A nanobody against a CheC-like protein domain-containing protein

The target is a CheC-like protein domain-containing protein from an unclassified member of the Elusimicrobiota, and the binder is a nanobody.

Target sequence: MNPNSNETLENLAVSSLAQCLLRISRVSPGTWRVLGVKVSAGTVTDAVKQHDFKNSAAAVYFNLPDASPLAAIMLFDPKDMVCISKCFTGHSFPRGPAITPADEVMLTELGNIVLNALMNGFLNALKKCVLPAVPQMVEGDMRRLTGELGKIVNPNQGFRIITAALALQCDDSVAMSEVMALLPEKIALELELLQPPA

Starting nanobody sequence: QVQLQESGGGLVQPGGSLRLSCIASGRTFGVFTMGWFRQVPGKERTFVSGILLNYGYKYYVNSVKGRFTISRDRAKNTVYLQMNSLKPEDTAVYYCAAYDADVRKYYWGQGTQVTVSS

Structure prediction before any mutation:
């Protein structure tokens, strides 16, 4: 048993995400909160499978280039766009079920805030130079999402996966989202060595 | 299999205060957050307040910010909701909730009635 293997990664993720969501909650109409964080191991497909694909997904994502790239992913259910828009901007407009160009701008902006907060939490702990990343967006089923993510990371590569479940609420509407950091095992081990257990 | 037991509800006049308590028991080691939801008849349960048990971060819906305070006693597996400056629109059944991060599931208490009226 390795009692320290995941605690440092969880603590870094909770610290960065909880503070980020409290700030968003102060400046937006929605209440944004972390429900839970867990650490696992697997491929990019294993990470994406954590989302409930009953209604496809919208993914906001980027990688940080390296010999072994890091990736960050945020998943939304397209049926929740009205709730997400109200939570983030205070407004929602009549729309059909499809993701609109305005939804894409909004989700990319939200992903830029949340995913960079998460990744900066890890990279700052390593004292690495933090370069801003601008997320990309794709909508589709698991196969399409896995295919697009396979262009930015090796689909057979194993990662340490830090997954946060988030809830956001405006009025009596609630939406859920998954936020994931995919860390190459070398980076995850480096982080664990820097912050031994208390 | 987490069991939750609420207490502390009741009838109070507008401007009054109540303190709700929720004790968690059973297999609680996966429980990452606890908090409170409320429900008016004919409507869905809505989030009121939550706390990350091991980290202490607190969340509140906008309508209760500044009036309600959530806290925890980790030794007793208990969370509290101090409700001050109560308004008639706070009238609801209040449910304690626990979120288990390992199975990604909410567990619920039986509910305690809070009634705010003249």
């Amino acid at each position: 048993m390795n009692p320290n293997s995941n605690e440092t990664l969880e603590n870094l993720a909770v610290s960065s995400l909880a503070q980020c969501l409290l700030r968003i909650s102060r400046v937006s109409p929605g209440t944004w909160r972390v429900l839970g964080v867990k650490v696992s191991a697997g491929t990019v497909t294993d990470a994406v499978k954590q989302h409930d694909f009953k209604n496809s997904a919208a993914a906001v994502y980027f990688n940080l280039p390296d010999a072994s790239p890091l990736a960050a992913i945020m998943l939304f259910d397209p049926k929740d766009m009205v709730c997400i828009s109200k939570c983030f901007t205070g407004h929602s407009f009549p729309r059909g079920p499809a993701i609109t160009p305005a939804d894409e701008v909004m989700l990319t902006e939200l992903g830029n805030i949340v995913l960079n907060a998460l990744m900066n939490g890890f990279l700052n702990a390593l004292k690495k130079c933090v370069l801003p990343a601008v997320p990309q967006m794709v909508e589709g089923d698991m196969r399409r999402l896995t295919g697009e993510l396979g262009k930015i990371v090796n689909p057979n590569q194993g990662f340490r996966i830090i997954t946060a479940a988030l809830a956001l609420q405006c009025d009596d509407s609630v939406a859920m989202s998954e936020v994931m950091a995919l860390l190459p095992e070398k980076i995850a081990l480096e982080l664990e060595l820097l912050q031994p257990p208390a | 299999q987490v069991q939750l037991q609420e207490s502390g509800g009741g009838l109070v006049q507008p401007g009054g205060s109540l303190r709700l308590s929720c004790i968690a028991s059973g297999r609680t080691f996966g429980v990452f957050t606890m908090g409170w939801f409320r429900q008016v008849p004919g409507k869905e349960r809505t989030f009121v307040s939550g706390i990350l048990l091991n980290y202490g971060y607190k969340y509140y819906v906008n309508s209760v910010k500044g009036r309600f305070t959530i806290s925890r006693d980790r030794a007793k597996n208990t969370v509290y909701l101090q409700m001050n400056s109560l308004k008639p629109e706070d009238t609801a059944v209040y449910y304690c909730a626990a979120y288990d991060a390992d199975v990604r599931k909410y567990y619920w208490g039986q509910g305690t009635q809070v009634t705010v009226s003249s």

The structures and binding outcomes described here all come from computer prediction, not from measurement. Residues are numbered sequentially along each chain.

The first design makes one change in CDR2 of the starting nanobody, Tyr59Gln. It ranks higher than the starting design, so Gln59 is carried forward and this design becomes the parent. In the starting design, Tyr59 packs against the target's Leu22, Trp32 and Arg33. Gln59 keeps only the contact with Arg33, and the binder's Thr33 no longer packs against target Leu35. The contact list gets shorter, so it does not explain the gain; perhaps a smaller, polar side chain simply suits this spot beside a charged arginine.

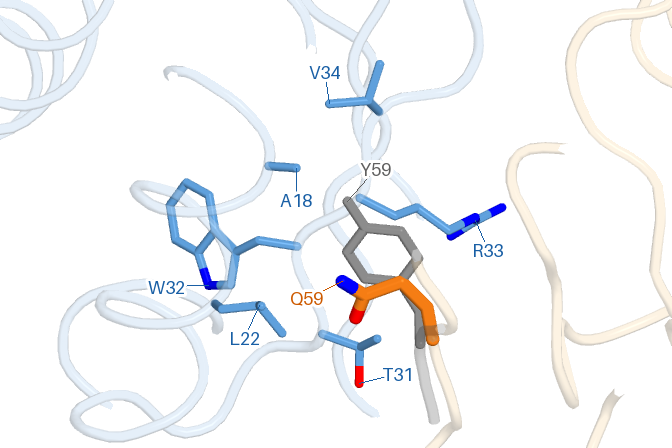
Close-up of Tyr59Gln with target residues Ala18, Leu22, Thr31, Trp32, Arg33 and Val34; the old side chain is gray, the new one orange and the target's residues blue. In every panel, a dashed line is a polar contact in that particular model; a bond that most other predictions lack is treated as absent in the text.

The next design carries Leu52Ile, also in CDR2. It is predicted to bind more weakly than the parent, which stays as it was. Leu52 packs against the target's Val34; Ile52 keeps that contact and adds one with Val14. Elsewhere, however, the binder's Phe32 stops packing on Glu10, and Tyr55 loses its hydrogen bond to Asn11. Leucine and isoleucine are equally greasy but branch at different points, so the likely issue is shape, with the cost showing up in neighboring residues.

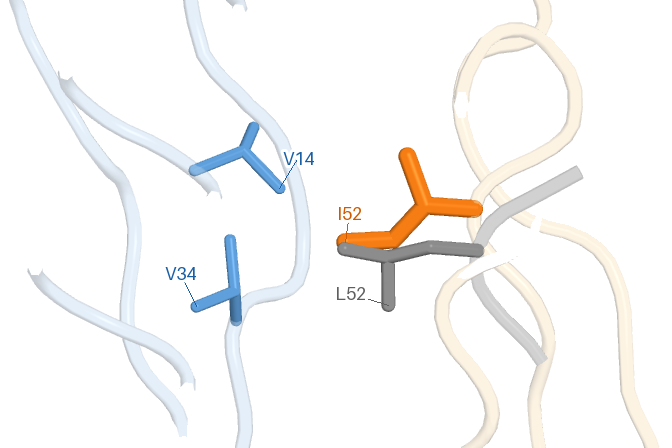
Close-up of Leu52Ile with target residues Val14 and Val34.

Thr33Arg + Tyr57Met alters CDR1 and CDR2 together. This design ranks far lower than the parent, and neither change is kept. In the parent, the side chain of Thr33 hydrogen-bonds to the backbone of target Leu35, while Tyr57 packs against Val14 and Ala18. The model does not place the variant with any confidence, so there are no new contacts to compare. Arginine is much bulkier than threonine and carries a charge, which may be hard to fit, but the pair cannot be separated here.

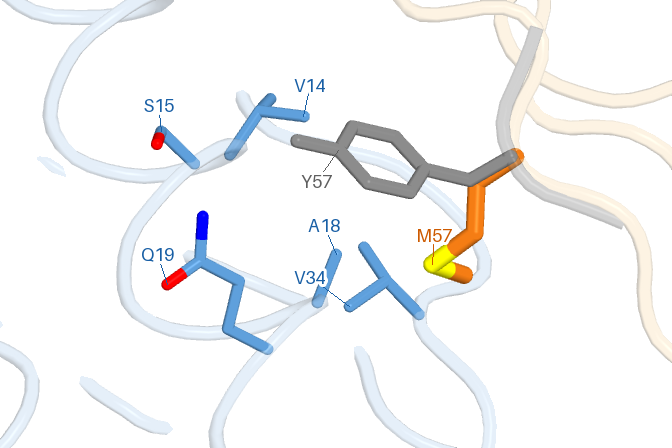
Close-up of Tyr57Met, laid onto the earlier design's pose, with target residues Val14, Ser15, Ala18, Gln19 and Val34.

Tyr55Gln + Tyr106Met replaces one tyrosine in CDR2 and another in CDR3. The combination is computed to be far less favorable than the parent and is dropped. Tyr55 hydrogen-bonds to the target's Glu10 and Asn11 and packs against both, as well as against Val14; Tyr106 hydrogen-bonds to Arg33. No reliable placement emerges for the double variant. Glutamine can still hydrogen-bond but has no aromatic ring, which may matter at position 55, though the loss could also involve Met106.

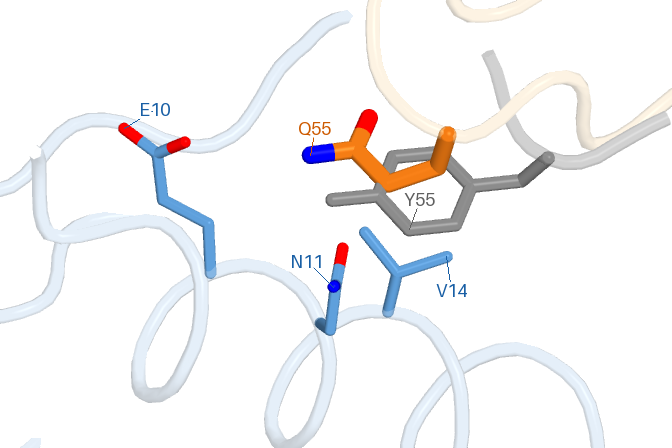
Close-up of Tyr55Gln with target residues Glu10, Asn11 and Val14.

Leu52Ile + Tyr106Leu joins a change already seen alone to a new one in CDR3. The design ranks lower than the parent, which remains unchanged. Ile52 still packs against target Val34, but Leu106 has no lasting contact with the target, where Tyr106 had hydrogen-bonded to Arg33. The binder's Thr33 gains packing on Leu35, and Tyr55 loses its hydrogen bond to Asn11. Since Leu52Ile was unfavorable by itself, it may account for the drop; how much Leu106 adds is unclear.

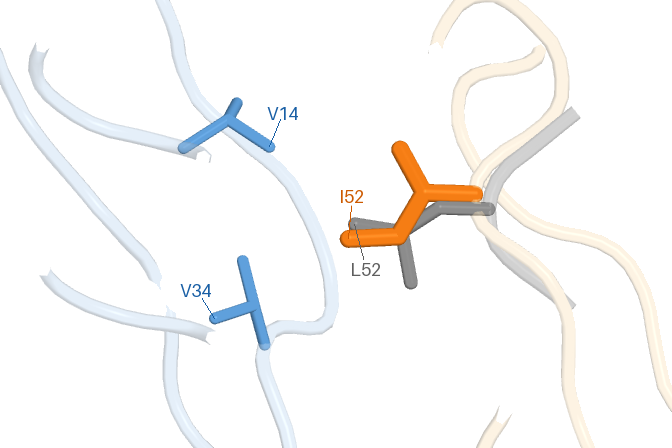
Close-up of Leu52Ile with target residues Val14 and Val34.

Thr33Leu returns to CDR1 with a single change. It is predicted to bind far more weakly than the parent, so Thr33 stays. The threonine side chain hydrogen-bonds to the backbone of target Leu35, and leucine, a purely hydrocarbon side chain, cannot. The model finds no dependable pose for this variant, so the loss of that hydrogen bond is a plausible reason rather than an observed one.

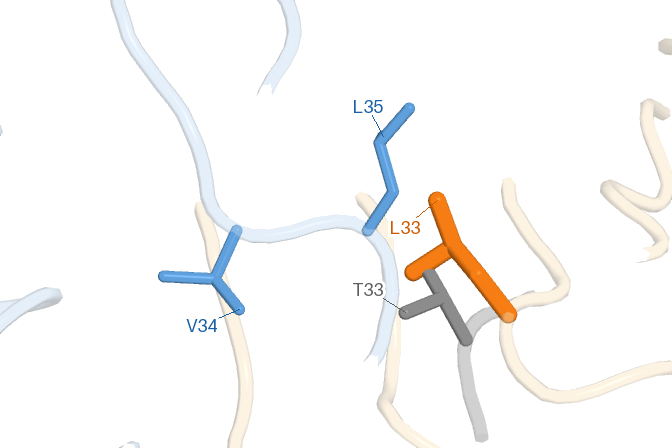
Close-up of Thr33Leu with target residues Val34 and Leu35.

Ala101Asp places an acidic residue in CDR3. The outcome is far worse than the parent, and Ala101 is retained. Ala101 packs against the target's Gly36. Asp101 keeps that contact and even gains a hydrogen bond from its side chain to the backbone of Val37. In exchange, the binder's Phe32 loses its packing on Glu10 and Val14, and Thr46 loses its packing on Asp172. A likely reading is that burying a charge here costs more than one added hydrogen bond returns.

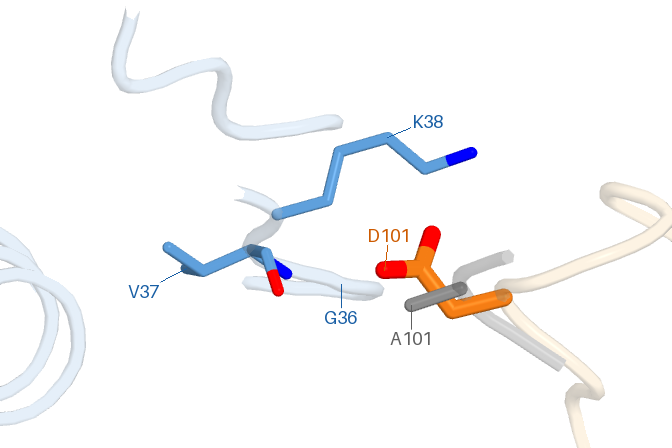
Close-up of Ala101Asp with target residues Gly36, Val37 and Lys38.

Tyr57Lys + Asp102Phe changes CDR2 and CDR3 at once. This design ranks far below the parent and goes no further. Tyr57 packs against the target's Val14 and Ala18, whereas Asp102 sits near Lys38 with only marginal contact. The variant has no trustworthy pose. Lysine lacks the aromatic ring that meets those two apolar residues, and phenylalanine removes a negative charge close to a positive one, so either change could plausibly hurt.

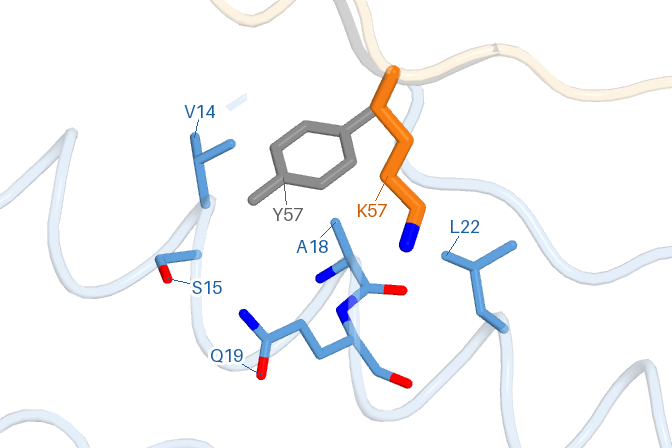
Close-up of Tyr57Lys, laid onto the earlier design's pose, with target residues Val14, Ser15, Ala18, Gln19 and Leu22.

Tyr55Ile tests position 55 by itself. It is computed to be far less favorable than the parent, and Tyr55 is kept. The tyrosine both hydrogen-bonds to and packs against target Glu10 and Asn11, and it also packs against Val14. Isoleucine is apolar and has neither a hydroxyl nor a ring, so it probably cannot replace that mixture, although the model gives no confident placement in which to check.

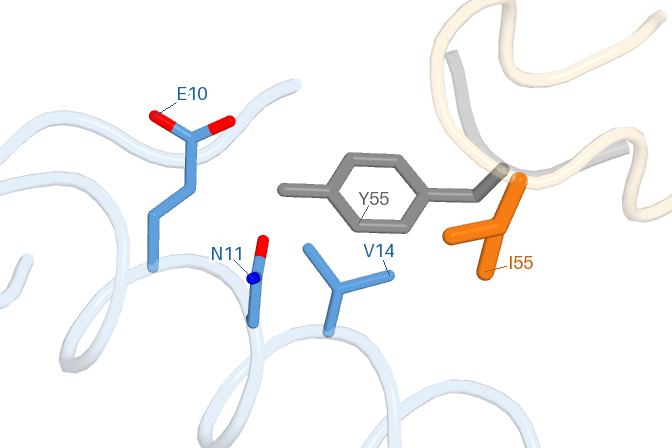
Close-up of Tyr55Ile, laid onto the earlier design's pose, with target residues Glu10, Asn11 and Val14.

Tyr99Arg + Asp102Lys puts two positive charges into CDR3. The design is predicted to bind far more weakly than the parent, and both changes are discarded. Tyr99 packs against the target's Leu35 and Gly36, and Asp102 lies close to Lys38. No firm pose is available for the variant. Lys102 would bring like charge toward Lys38, which is a reasonable cause of trouble, but the effect of Arg99 cannot be told apart from it.

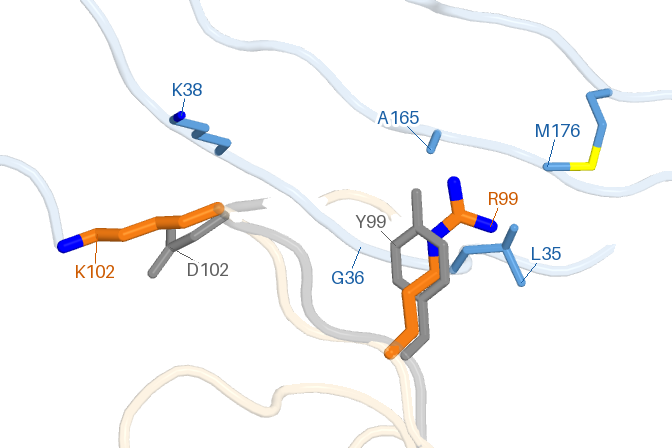
Close-up of Tyr99Arg and Asp102Lys, laid onto the earlier design's pose, with target residues Leu35, Gly36, Lys38, Ala165 and Met176.

Ala101Pro goes back to the CDR3 position that faces Gly36. It ranks about level with the parent, which is left in place. Pro101 packs against target Gly36 just as Ala101 does, and no other contact changes. Like alanine, proline is apolar and uncharged, which may be why the site accepts it.

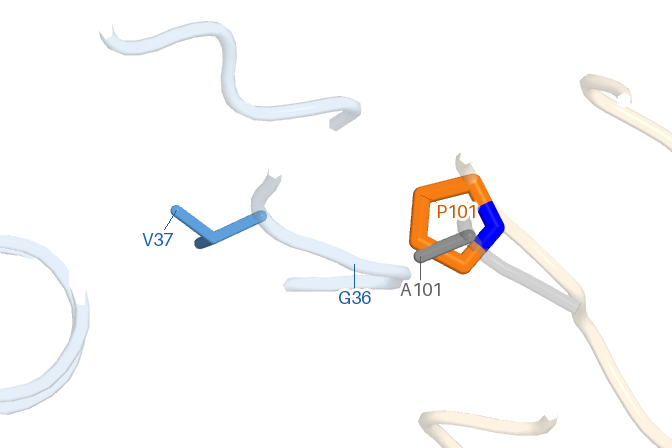
Close-up of Ala101Pro with target residues Gly36 and Val37.

Leu53Val + Val103Thr pairs a change in CDR2 with one in CDR3. The design ranks higher than the parent, and both changes are carried forward in the new parent. Neither position has a lasting contact with the target before or after. What changes is the binder's Gln59, which gains a hydrogen bond to Ser25, packing on Thr31 and a side-chain hydrogen bond to the backbone of Trp32. The benefit may therefore be indirect, through a better-placed Gln59, but the two changes cannot be credited separately.

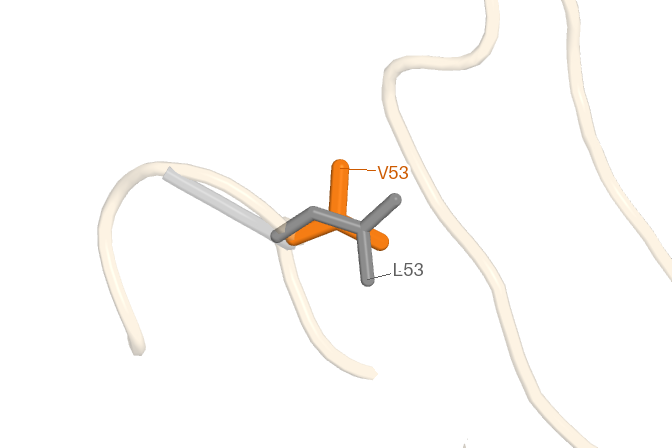
Close-up of Leu53Val, where no target residue is close enough to be drawn.

Phe32Arg swaps an aromatic residue in CDR1 for a charged one. It comes out far worse than the parent, so Phe32 remains. Phe32 packs against the target's Glu10, Val14, Gly36 and Val37. Arg32 forms a salt bridge with Glu10, packs on Gly36 and hydrogen-bonds to the backbone of Val37, but its packing on the two valines is gone. Around it, Leu52 gains packing on Val14 and Gln59 a hydrogen bond to the backbone of Val34, while Phe47 loses its backbone hydrogen bond to Gln169, Tyr55 its hydrogen bond to Asn11 and Tyr57 its packing on Val14. The new polar contacts apparently do not make up for the lost apolar ring.

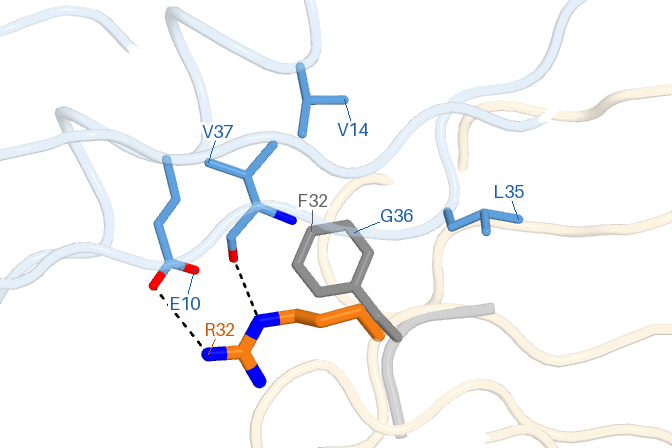
Close-up of Phe32Arg with target residues Glu10, Val14, Leu35, Gly36 and Val37.

Thr33Ala trims the CDR1 threonine to a methyl group. The result is again far less favorable than the parent, and Thr33 stays. Alanine, like leucine, has no side-chain group able to hydrogen-bond to the backbone of target Leu35. One is smaller than threonine and the other larger, so the missing hydroxyl is the more likely common cause, although this variant also lacks a confident pose.

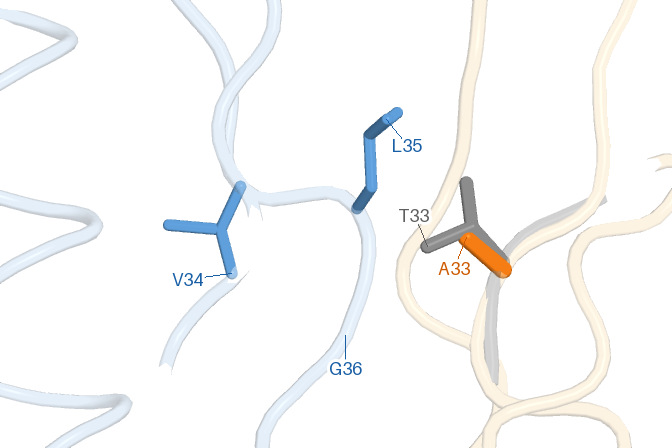
Close-up of Thr33Ala, laid onto the earlier design's pose, with target residues Val34, Leu35 and Gly36.

Tyr55Gly removes the whole side chain at position 55. The design ranks far lower than the parent and is not kept. Every contact of Tyr55 with target Glu10, Asn11 and Val14 disappears. Gln59 also shifts its contacts, losing those with Ser25, Thr31 and the backbone of Trp32 and gaining a hydrogen bond to the backbone of Val34. With no side chain, glycine can offer neither the ring nor the hydroxyl, which probably explains much of the drop.

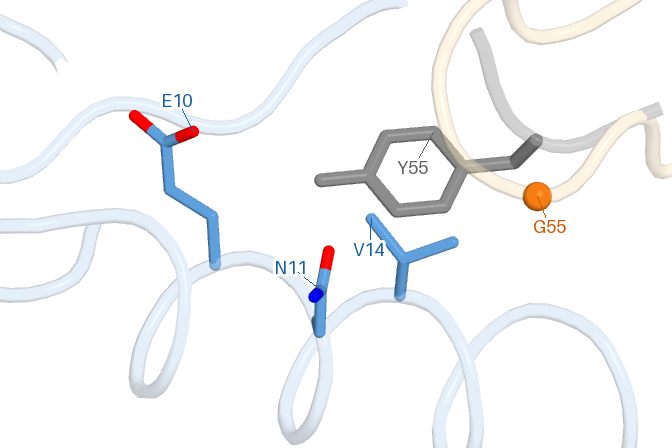
Close-up of Tyr55Gly with target residues Glu10, Asn11 and Val14.

Tyr55Phe is the narrowest change at this position, since it removes only the hydroxyl. It is still predicted to bind far more weakly than the parent, and Tyr55 is retained. Phe55 packs against the target's Asn11 and Val14 but loses both hydrogen bonds and the packing on Glu10; the binder's Phe32 lets go of Glu10 as well. The ring alone seems insufficient, and the hydroxyl appears to matter a great deal.

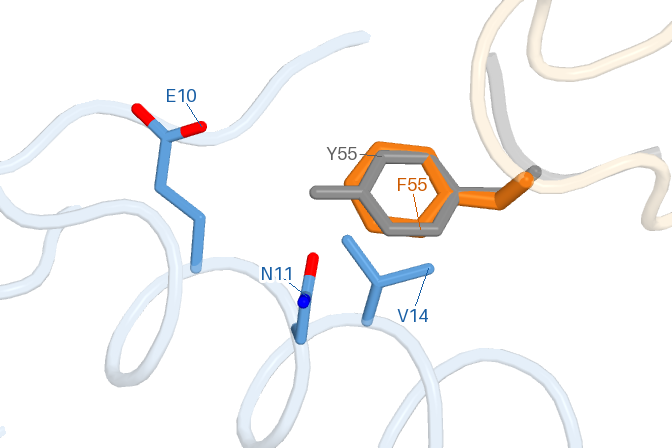
Close-up of Tyr55Phe with target residues Glu10, Asn11 and Val14.

Ala101Val adds a little apolar bulk in CDR3. This design ranks higher than the parent, and Val101 is carried forward. Val101 packs against target Gly36, as Ala101 did, so the listed contacts do not explain the gain. Valine's larger apolar surface may help, though proline, also larger than alanine, brought no such benefit.

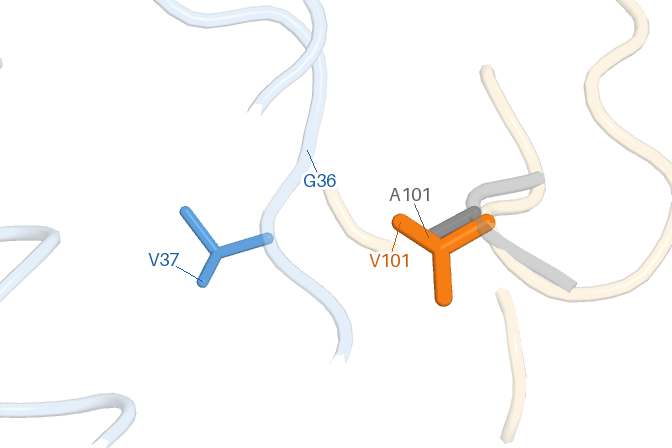
Close-up of Ala101Val with target residues Gly36 and Val37.

Lys58His + Tyr106Ala changes CDR2 and CDR3 together. It is computed to be about as favorable as the parent, so the parent stands. Lys58 makes only marginal contact with the target's Leu22, and His58 makes none that lasts. Tyr106 hydrogen-bonds to Arg33 and packs against Leu35, and Ala106 loses both contacts. Those contacts may contribute little, unless His58 offsets their loss.

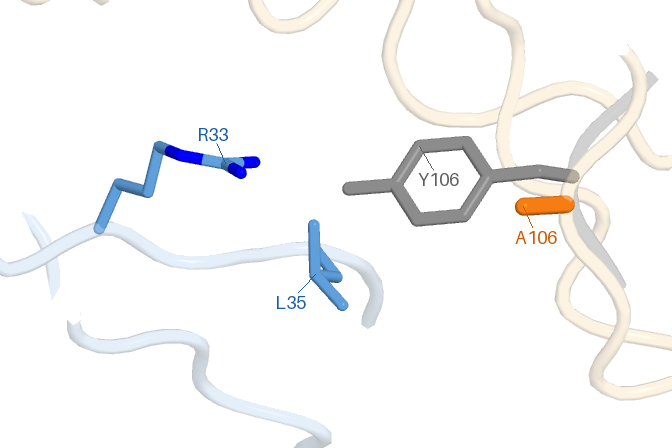
Close-up of Tyr106Ala with target residues Arg33 and Leu35.

The best design overall is therefore the one that carries Tyr59Gln + Leu53Val + Val103Thr + Ala101Val, and it ranks far higher than the starting nanobody.

Best design sequence: QVQLQESGGGLVQPGGSLRLSCIASGRTFGVFTMGWFRQVPGKERTFVSGILVNYGYKQYVNSVKGRFTISRDRAKNTVYLQMNSLKPEDTAVYYCAAYDVDTRKYYWGQGTQVTVSS

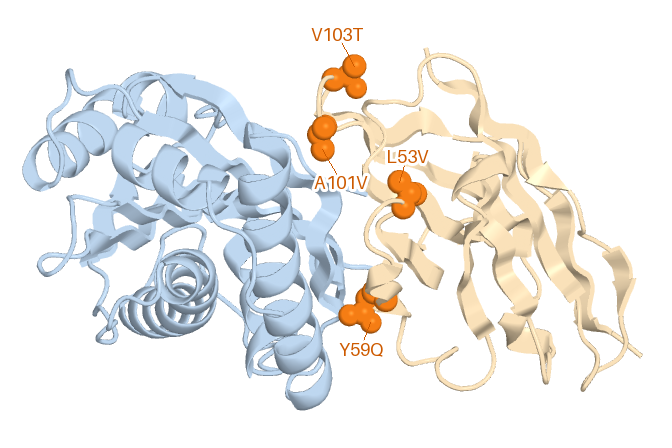
The whole complex of the best design, with the target in pale blue, the binder in pale orange and the side chains that differ from the start as orange spheres.

The predictions favor a binder that meets this target with a few specific side chains. Position 55 needs a tyrosine: its ring packs near Glu10, Asn11 and Val14 while its hydroxyl supports hydrogen bonding, and no replacement held up, not even phenylalanine. Position 33 favors threonine, small and able to hydrogen-bond to the backbone of Leu35. Position 32 favors an aromatic, apolar residue against Val14, Gly36 and Val37; a salt bridge with Glu10 was no substitute. Position 52 prefers leucine to isoleucine.

Position 101, facing Gly36, accepts small apolar residues, with valine ranked best and aspartate to be avoided. Position 59 favors glutamine over tyrosine, and in the best design it reaches Ser25, Thr31, Arg33 and the backbone of Trp32. Valine at 53 and threonine at 103 help as a pair, without touching the target.

Other lessons are less certain. Tyr57, Tyr99 and Asp102 were changed only in combinations, all far worse, so keeping them is prudent rather than proven; in the best design Asp102 forms a salt bridge with Lys38, which argues against positive charge there. Tyr106 looks more replaceable. Phe47 and Arg104 also contact the target, the latter through a salt bridge with Glu178, but neither was varied, so their importance remains open.